Editing a Minibinder Against a DUF7660 Domain-Containing Protein

The target is a DUF7660 domain-containing protein from Actinomycetes, and the sequence used here may be a single domain of it.

Target sequence: MAWETGRFADISVRTVEQVRSQGDLADVVRCMRADLQGSGQREWENATLDRFLDALAAVAEGRTEVGKPTWSTVAELLVAATGYE

Its binding site spans helices and loops, with aromatic and small aliphatic side chains interspersed among glutamates and arginines. The binder is a helical minibinder of 71 residues.

Starting design: SREARILKKLRKAIKKAYYVGGMHLDSPGVKERLLEAVLKDLEEDEDLDEEDMKLIEELAPERVEEFLAAA

A model of the two together, with the target as the first chain:
């Protein structure tokens, strides 16, 4: 059954936290794309490029800073942008 | 159902609070900080009545723990 409201990309939190390199980041992005090609087209809160970019800017601006940015930080912003409203 | 609607809102609020709050799975007290952030966020939701909030308070600890463990 389809969800009534938008969701985040289906990427586990631990996977995102374990991103340590450019390659790991690319892998997360590929997983996000695969999710979008499946049910994500209908279920992500921000499933169009315009909405995703708007959300990404908002999350990047509003996220609590916790030290130096890392590859994991970037992955977190990307995943968050799929569901942030 | 009320529970289904609440679990959906709770799942979304947990992930939102985690990413916006810049939290880490292995940091001390992350469960407590995440739970606090989620409850504070949902207490401000005008679409949730008192019965909804009571159920949220009952369900939230386990859902937060599951989120952190399901990595």
């Amino acid at each position: 059954m389809a969800w009534e409201t938008g969701r985040f990309a289906d990427i586990s939190v631990r996977t995102v936290e374990q991103v340590r390199s450019q390659g790991d980041l690319a892998d997360v992005v590929r997983c996000m794309r695969a999710d979008l090609q499946g049910s994500g087209q209908r279920e992500w809160e921000n499933a169009t490029l315009d909405r995703f970019l708007d959300a990404l800017a908002a999350v990047a601006e509003g996220r609590t800073e916790v030290g130096k940015p890392t590859w994991s930080t970037v992955a977190e912003l990307l995943v968050a942008a799929t569901g942030y409203e | 159902s009320r529970e289904a609607r609440i679990l959906k809102k709770l799942r979304k609020a947990i992930k939102k609070a985690y990413y916006v709050g810049g939290m880490h799975l292995d940091s001390p007290g992350v469960k407590e900080r995440l739970l606090e952030a989620v409850l504070k966020d949902l207490e401000e939701d005008e679409d949730l009545d008192e019965e909804d909030m009571k159920l949220i308070e009952e369900l939230a600890p386990e859902r937060v723990e599951e989120f952190l463990a399901a990595a």

All structures and outcomes below are computed by a predictive model, and no binding has been measured. Each candidate is made from the best design so far, called the incumbent, and is compared with it. Edits always refer to the binder.

1. R11Q and K12A remove two positive charges from the binder's first helix. Arg11 has no stable target contact, while Lys12 hydrogen-bonds to the backbone of target Gly6 and forms salt bridges with target Glu45 and Glu85. Following these edits, the complex is predicted to be less stable. The model cannot place the candidate with confidence. Alanine can make neither salt bridge, which is a plausible cause, although the two edits are not separated.

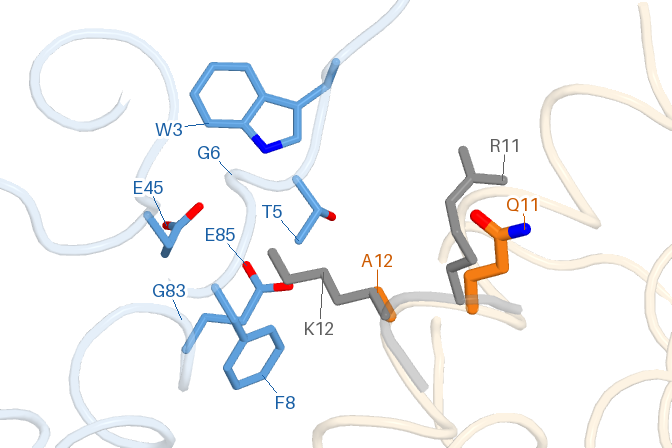
K12A and R11Q are shown with old side chains in gray, new ones in orange, and target residues, including Gly6, Glu45 and Glu85, in blue. Only one of the repeated predictions is pictured each time, with dashes for its possible hydrogen bonds; the text follows the consensus of the predictions, so the two can differ.

2. Y19H and V20Y alter the end of the same helix. Tyr19 rests against target Glu76, Val79 and Ala80, and its backbone hydrogen-bonds to target Arg63. Val20 touches target Tyr84 and shares a backbone hydrogen bond with target Thr64. The predicted affinity of this variant, set against the incumbent, comes out behind. No reliable binding geometry emerges. Histidine, smaller and more polar than tyrosine, may cover the nonpolar patch poorly.

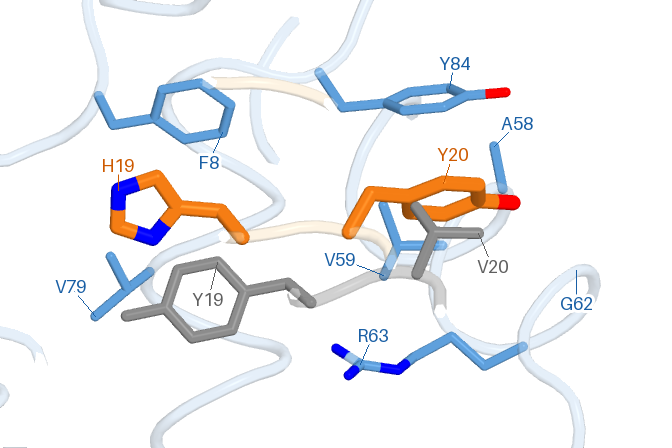
Y19H and V20Y are shown with target Phe8, Val59, Arg63, Val79 and Tyr84.

3. K12I replaces the lysine that pairs with target Glu45 and Glu85, and V20Q replaces the valine beside target Tyr84. The variant is set against the incumbent, and its computed binding is found to be inferior. Its position on the target is uncertain. Each edit may be a mismatch, since one offers a hydrocarbon to acidic partners and the other puts an amide where a nonpolar group packed.

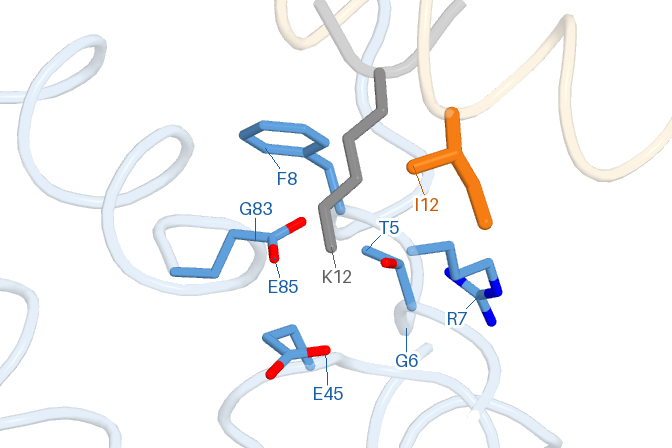
K12I is shown with target Thr5, Gly6, Phe8, Glu45 and Glu85.

4. Y19F removes the hydroxyl from the ring lying against target Glu76, Val79 and Ala80. G22V enlarges a loop glycine that grazes target Arg63, Thr64 and Val66. Applied to the incumbent, the pair is predicted to disfavor binding. There is no dependable complex to inspect. The hydroxyl may matter, or the loop may need a backbone shape that glycine adopts more easily than valine.

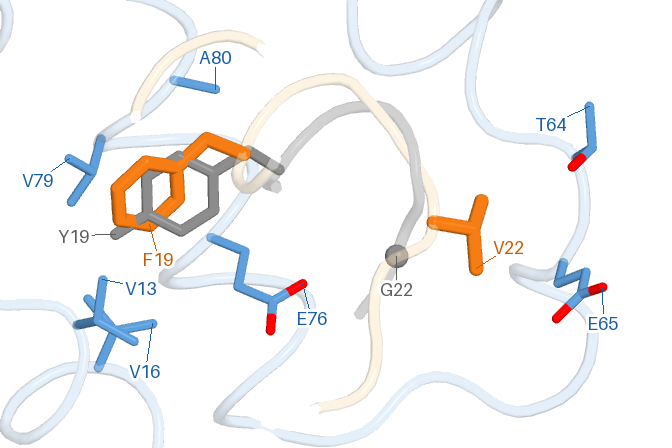
Y19F and G22V are shown with target Thr64, Glu76, Val79 and Ala80.

5. L25M changes a loop leucine that lies against target Val13, Arg14 and Glu17, with a backbone hydrogen bond to the last. F67Y changes a third-helix phenylalanine that also meets Val13. By the model's reckoning, the variant is a weaker binder than the incumbent. Its docking is unresolved, but a more flexible chain and an added hydroxyl could each unsettle the packing around that valine.

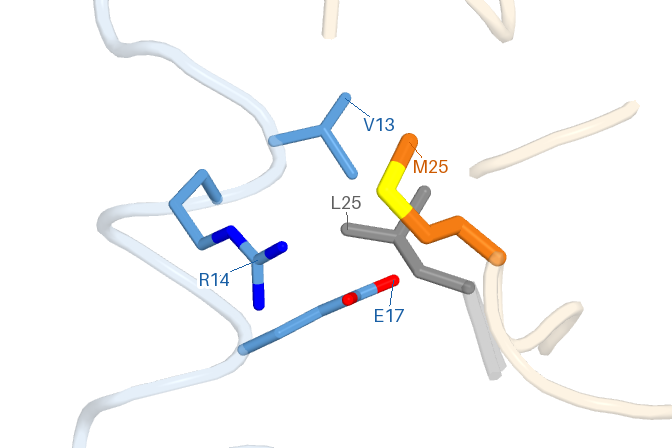
L25M is shown with target Val13, Arg14 and Glu17.

6. K15E reverses the charge of a first-helix lysine lying on target Phe8, and H24F replaces a loop histidine that brushes target Glu17. On the prediction, this pair counts as a loser for binding. The new contacts cannot be read reliably. Lysine can lay its long hydrocarbon stem along an aromatic ring, and the shorter, negative glutamate is probably a poor substitute.

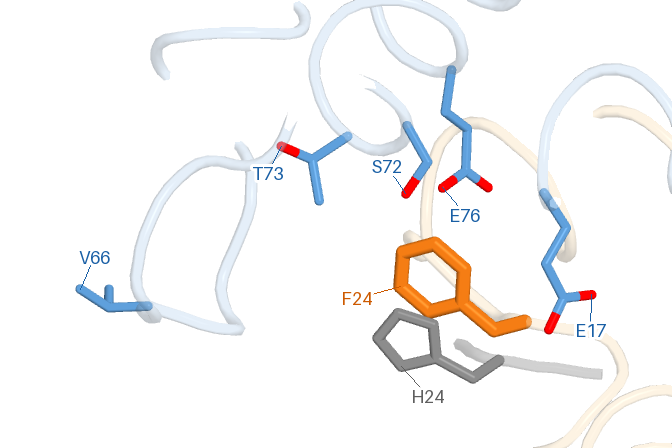
H24F is shown with target Glu17, Val66, Thr73 and Glu76.

7. V20E puts an acid in place of the valine touching target Tyr84. E66K reverses a third-helix charge that has no regular target partner. Following these edits, the modelled complex is less stable, and it has no well-defined arrangement. The cost of taking a carboxylate out of water and into nonpolar surroundings is a likely contributor.

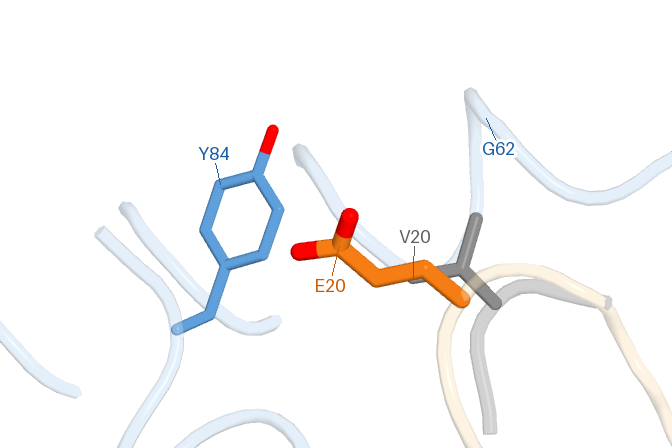
V20E is shown with target Gly62 and Tyr84.

8. K8Q replaces a first-helix lysine resting on target Trp3, and H24L replaces the histidine in marginal contact with target Glu17. The expected affinity, set against the incumbent, comes out behind. The model is unsure where this candidate sits. Both candidates that make position 24 nonpolar have fared worse, but each carries a second edit, so the cause remains open.

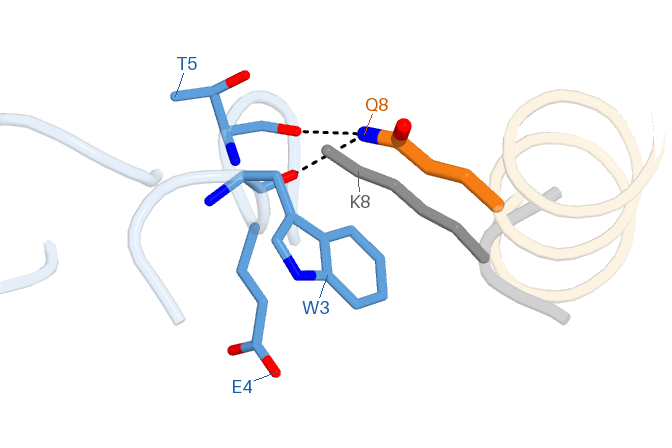
K8Q is shown with target Trp3, Glu4 and Thr5.

9. L25S shrinks the leucine that covers target Val13, Arg14 and Glu17. D26E lengthens the neighboring aspartate, which forms a salt bridge with Arg14 but sits near the like charge of Glu17. Compared with the incumbent, the variant's predicted binding proves inferior. With no trustworthy structure, the simplest inference is that small, polar serine cannot replace the leucine's packing.

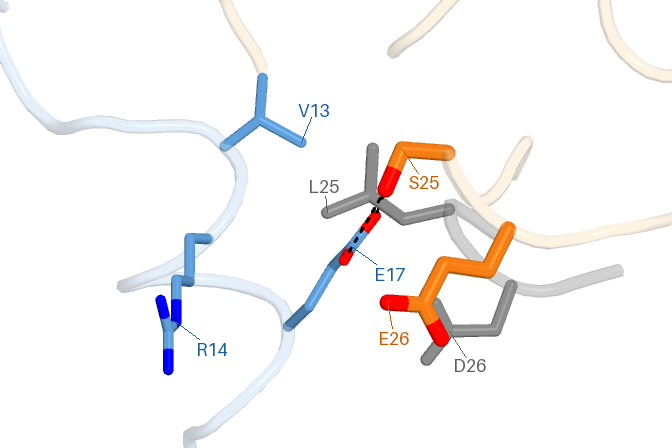
L25S and D26E are shown with target Val13, Arg14 and Glu17.

10. R11Q and F67Y now appear together. Binder Arg11 has no lasting target contact, and Phe67 lies against target Val13. Applied to the incumbent, these edits disfavor binding in the model, and the placement is again doubtful. A hydroxyl beside the valine may be unwelcome, or the arginine may help through longer-range attraction to the target's acids. Neither edit is tested alone.

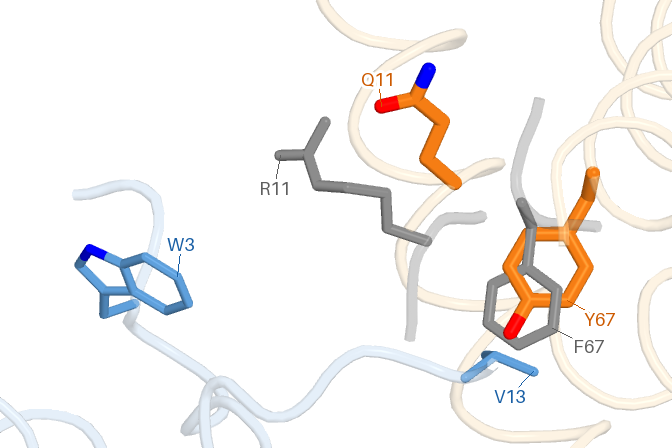
F67Y and R11Q are shown with target Trp3 and Val13.

11. K8L replaces the lysine on target Trp3, and M23G removes a loop side chain that only skims target Glu76. By the model's reckoning, the variant is about as good a binder as the incumbent, so the starting design stays. Leu8 finds no consistent partner, and Gly23 lightly touches target Glu17, Arg63 and Glu76. Elsewhere, binder Tyr19 gains packing on target Phe8, binder His24 meets target Val66, and binder Asp26 is no longer close to target Glu17. These changes may offset the lost tryptophan contact.

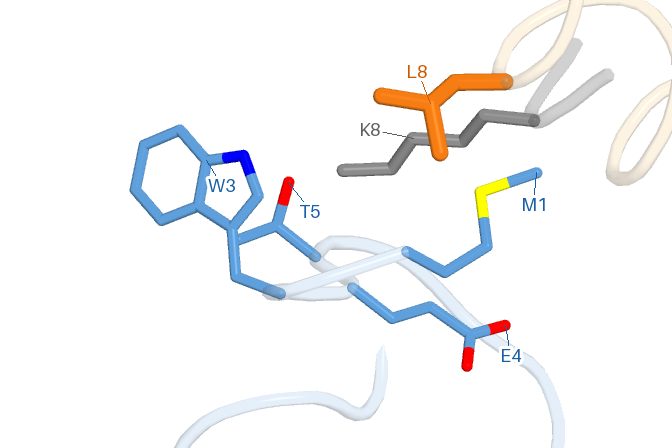
K8L is shown with target Met1, Trp3, Glu4 and Thr5.

12. K15L replaces the lysine lying on target Phe8. D26E extends the aspartate that pairs with target Arg14 close to target Glu17. The prediction makes this pair a winner for binding by a large margin, and both edits pass into the new incumbent. Leu15 still packs against Phe8, while Glu26 keeps the salt bridge without the close approach to Glu17. Leucine probably covers the ring without bringing a charge into the interface, and the longer acid may ease repulsion. The credit cannot be divided, but the result casts suspicion on L25S in candidate 9.

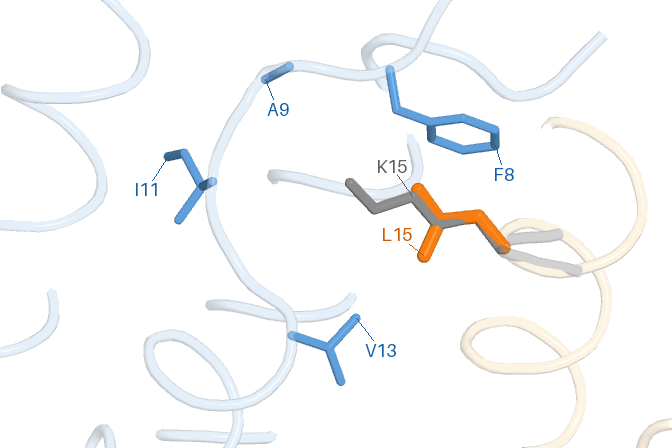
K15L is shown with target Phe8, Ala9, Ile11 and Val13.

13. This candidate combines V20F, L25I, R63E and F67V. In the incumbent, Val20 contacts target Thr64 and Tyr84, Leu25 covers target Val13, Arg14 and Glu17, and Phe67 meets Val13. The binder's own Arg63 has no stable target contact. Following the four edits, the complex is predicted to be more stable, and all are carried forward. The binder shifts, and Phe20 packs among target Phe8, Val59, Arg63, Ala80 and Tyr84. Ile25 retains the leucine's packing, although positions 20 and 25 lose their backbone hydrogen bonds. Val67 only grazes Val13, and Glu63 remains unengaged. Binder Lys12 gains a hydrogen bond to target Thr5 and binder Tyr19 reaches target Phe8, while binder Lys16 leaves target Tyr84. A phenyl ring filling a largely nonpolar pocket is the likeliest explanation, though it is not isolated. The similar tyrosine in candidate 2 may have been undone by its hydroxyl or by the accompanying Y19H.

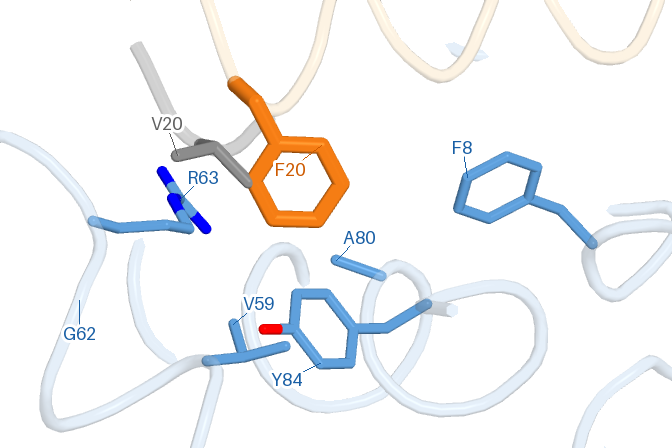
V20F is shown with target Phe8, Val59, Arg63, Ala80 and Tyr84.

14. K8R changes a lysine that now forms a salt bridge with target Glu4. I25A trims the isoleucine lying across target Val13, Arg14 and Glu17. The computed affinity, set against the incumbent, comes out behind. Arg8 holds no steady contact, Ala25 makes only a backbone hydrogen bond to Glu17, and binder Tyr19 loses its packing on target Glu76. As with serine earlier, position 25 seems to need more bulk, although the lost salt bridge may also count.

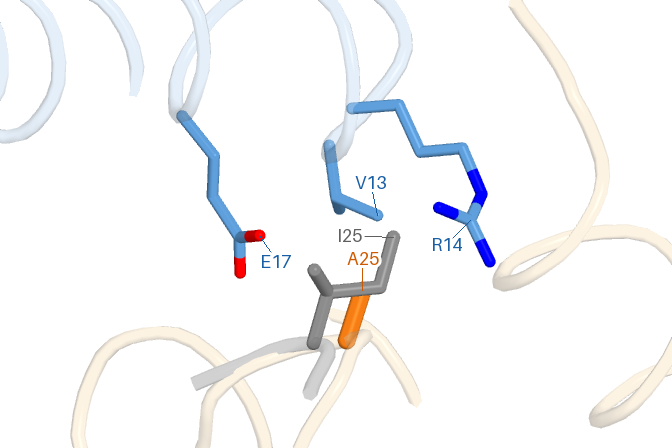
I25A is shown with target Val13, Arg14 and Glu17.

15. E26D restores aspartate in place of a glutamate that has no persistent target contact in this incumbent. V67L enlarges the valine that skims target Val13. The variant is set against the incumbent, and its predicted binding is found to be far inferior. Asp26 pairs with target Arg14 but again lies close to target Glu17. Leu67 makes no stable contact, and binder Lys12 loses its salt bridge to target Glu45. Renewed repulsion would fit candidate 12, but relieving it brought no net gain in candidate 11, so it may be only part of the cause.

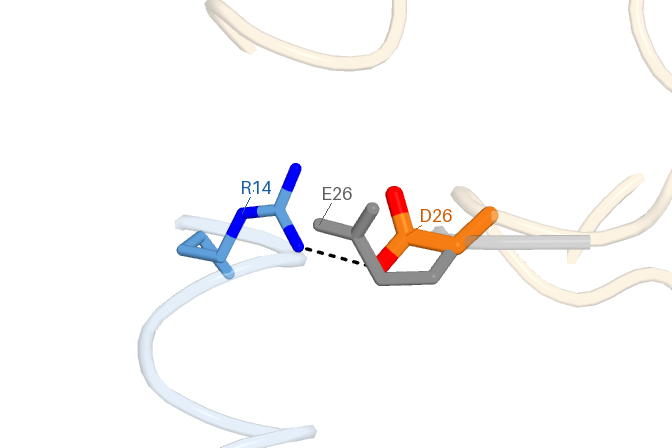
E26D is shown with target Arg14.

16. P61E replaces a third-helix proline with no regular target contact. A71S changes the terminal alanine, whose backbone hydrogen-bonds to target Ser12. Applied to the incumbent, the pair is predicted to favor binding, and both edits are kept. Glu61 has no target partner either, Ser71 just brushes target Ser12, Arg14 and Thr15, and binder Val67 now packs against target Val13. These contacts explain little. Proline disrupts helical hydrogen bonding, so its removal may steady the helix that carries Val67.

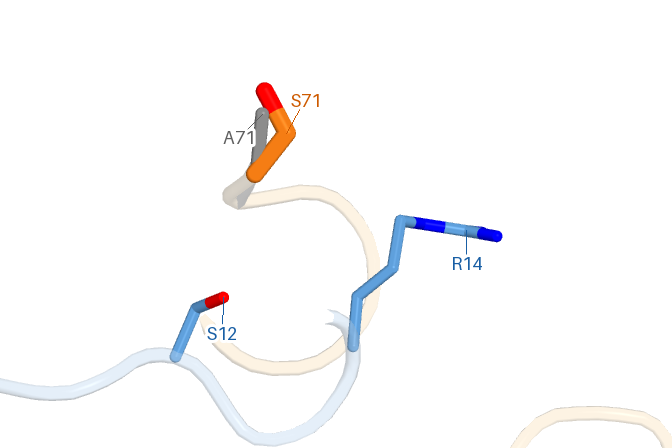
A71S is shown with target Ser12 and Arg14.

17. A70W and S71W place two tryptophans at the binder's end. Ala70 and Ser71 both lightly touch target Ser12 and Arg14, and Ser71 also grazes target Thr15. In the model, this pair is a heavy loser for binding. Neither tryptophan settles against the target. Losing such faint contacts hardly explains so large a drop, though the bulky rings may be difficult to accommodate at this polar edge.

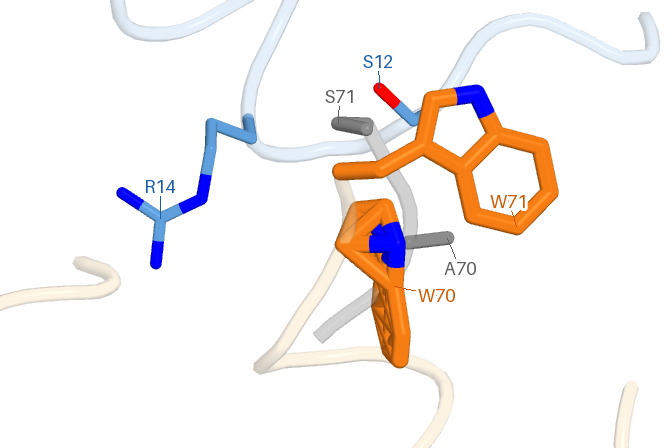
A70W and S71W are shown with target Ser12 and Arg14.

The best design overall is candidate 16, which carries K15L, V20F, L25I, D26E, P61E, R63E, F67V and A71S. It is predicted to bind far better than the starting design, and its interface is modelled with confidence.

Final design: SREARILKKLRKAILKAYYFGGMHIESPGVKERLLEAVLKDLEEDEDLDEEDMKLIEELAEEEVEEVLAAS

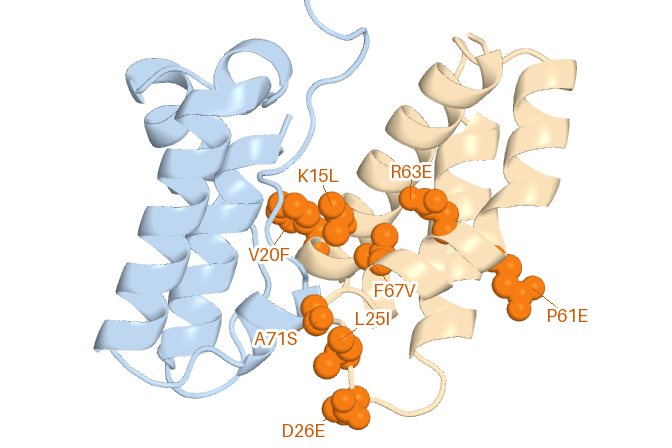
The final complex is shown with the target in pale blue, the binder in pale orange, and side chains that differ from the start as orange spheres.

The predictions favor a binder whose first helix presents a nonpolar face around target Phe8. Leucine at 15 covers that ring, tyrosine at 19 extends across target Val13, Glu76, Val79 and Ala80, and phenylalanine at 20 occupies the pocket by target Val59 and Tyr84. Alongside them, lysine at 12 supplies hydrogen bonds and pairs with target Glu45 and Glu85. At the neighboring patch, binder Tyr18 and Val67 cover target Val13, while the loop is best served by a bulky aliphatic residue at 25 and a glutamate at 26 that can reach target Arg14 without crowding Glu17.

Because every edit was made in company, the warnings are inferences. The predictions argue against removing the charge at binder position 12, placing an acid at 15, replacing Tyr19, making position 20 polar, shrinking position 25, or loading the C-terminus with large aromatic side chains.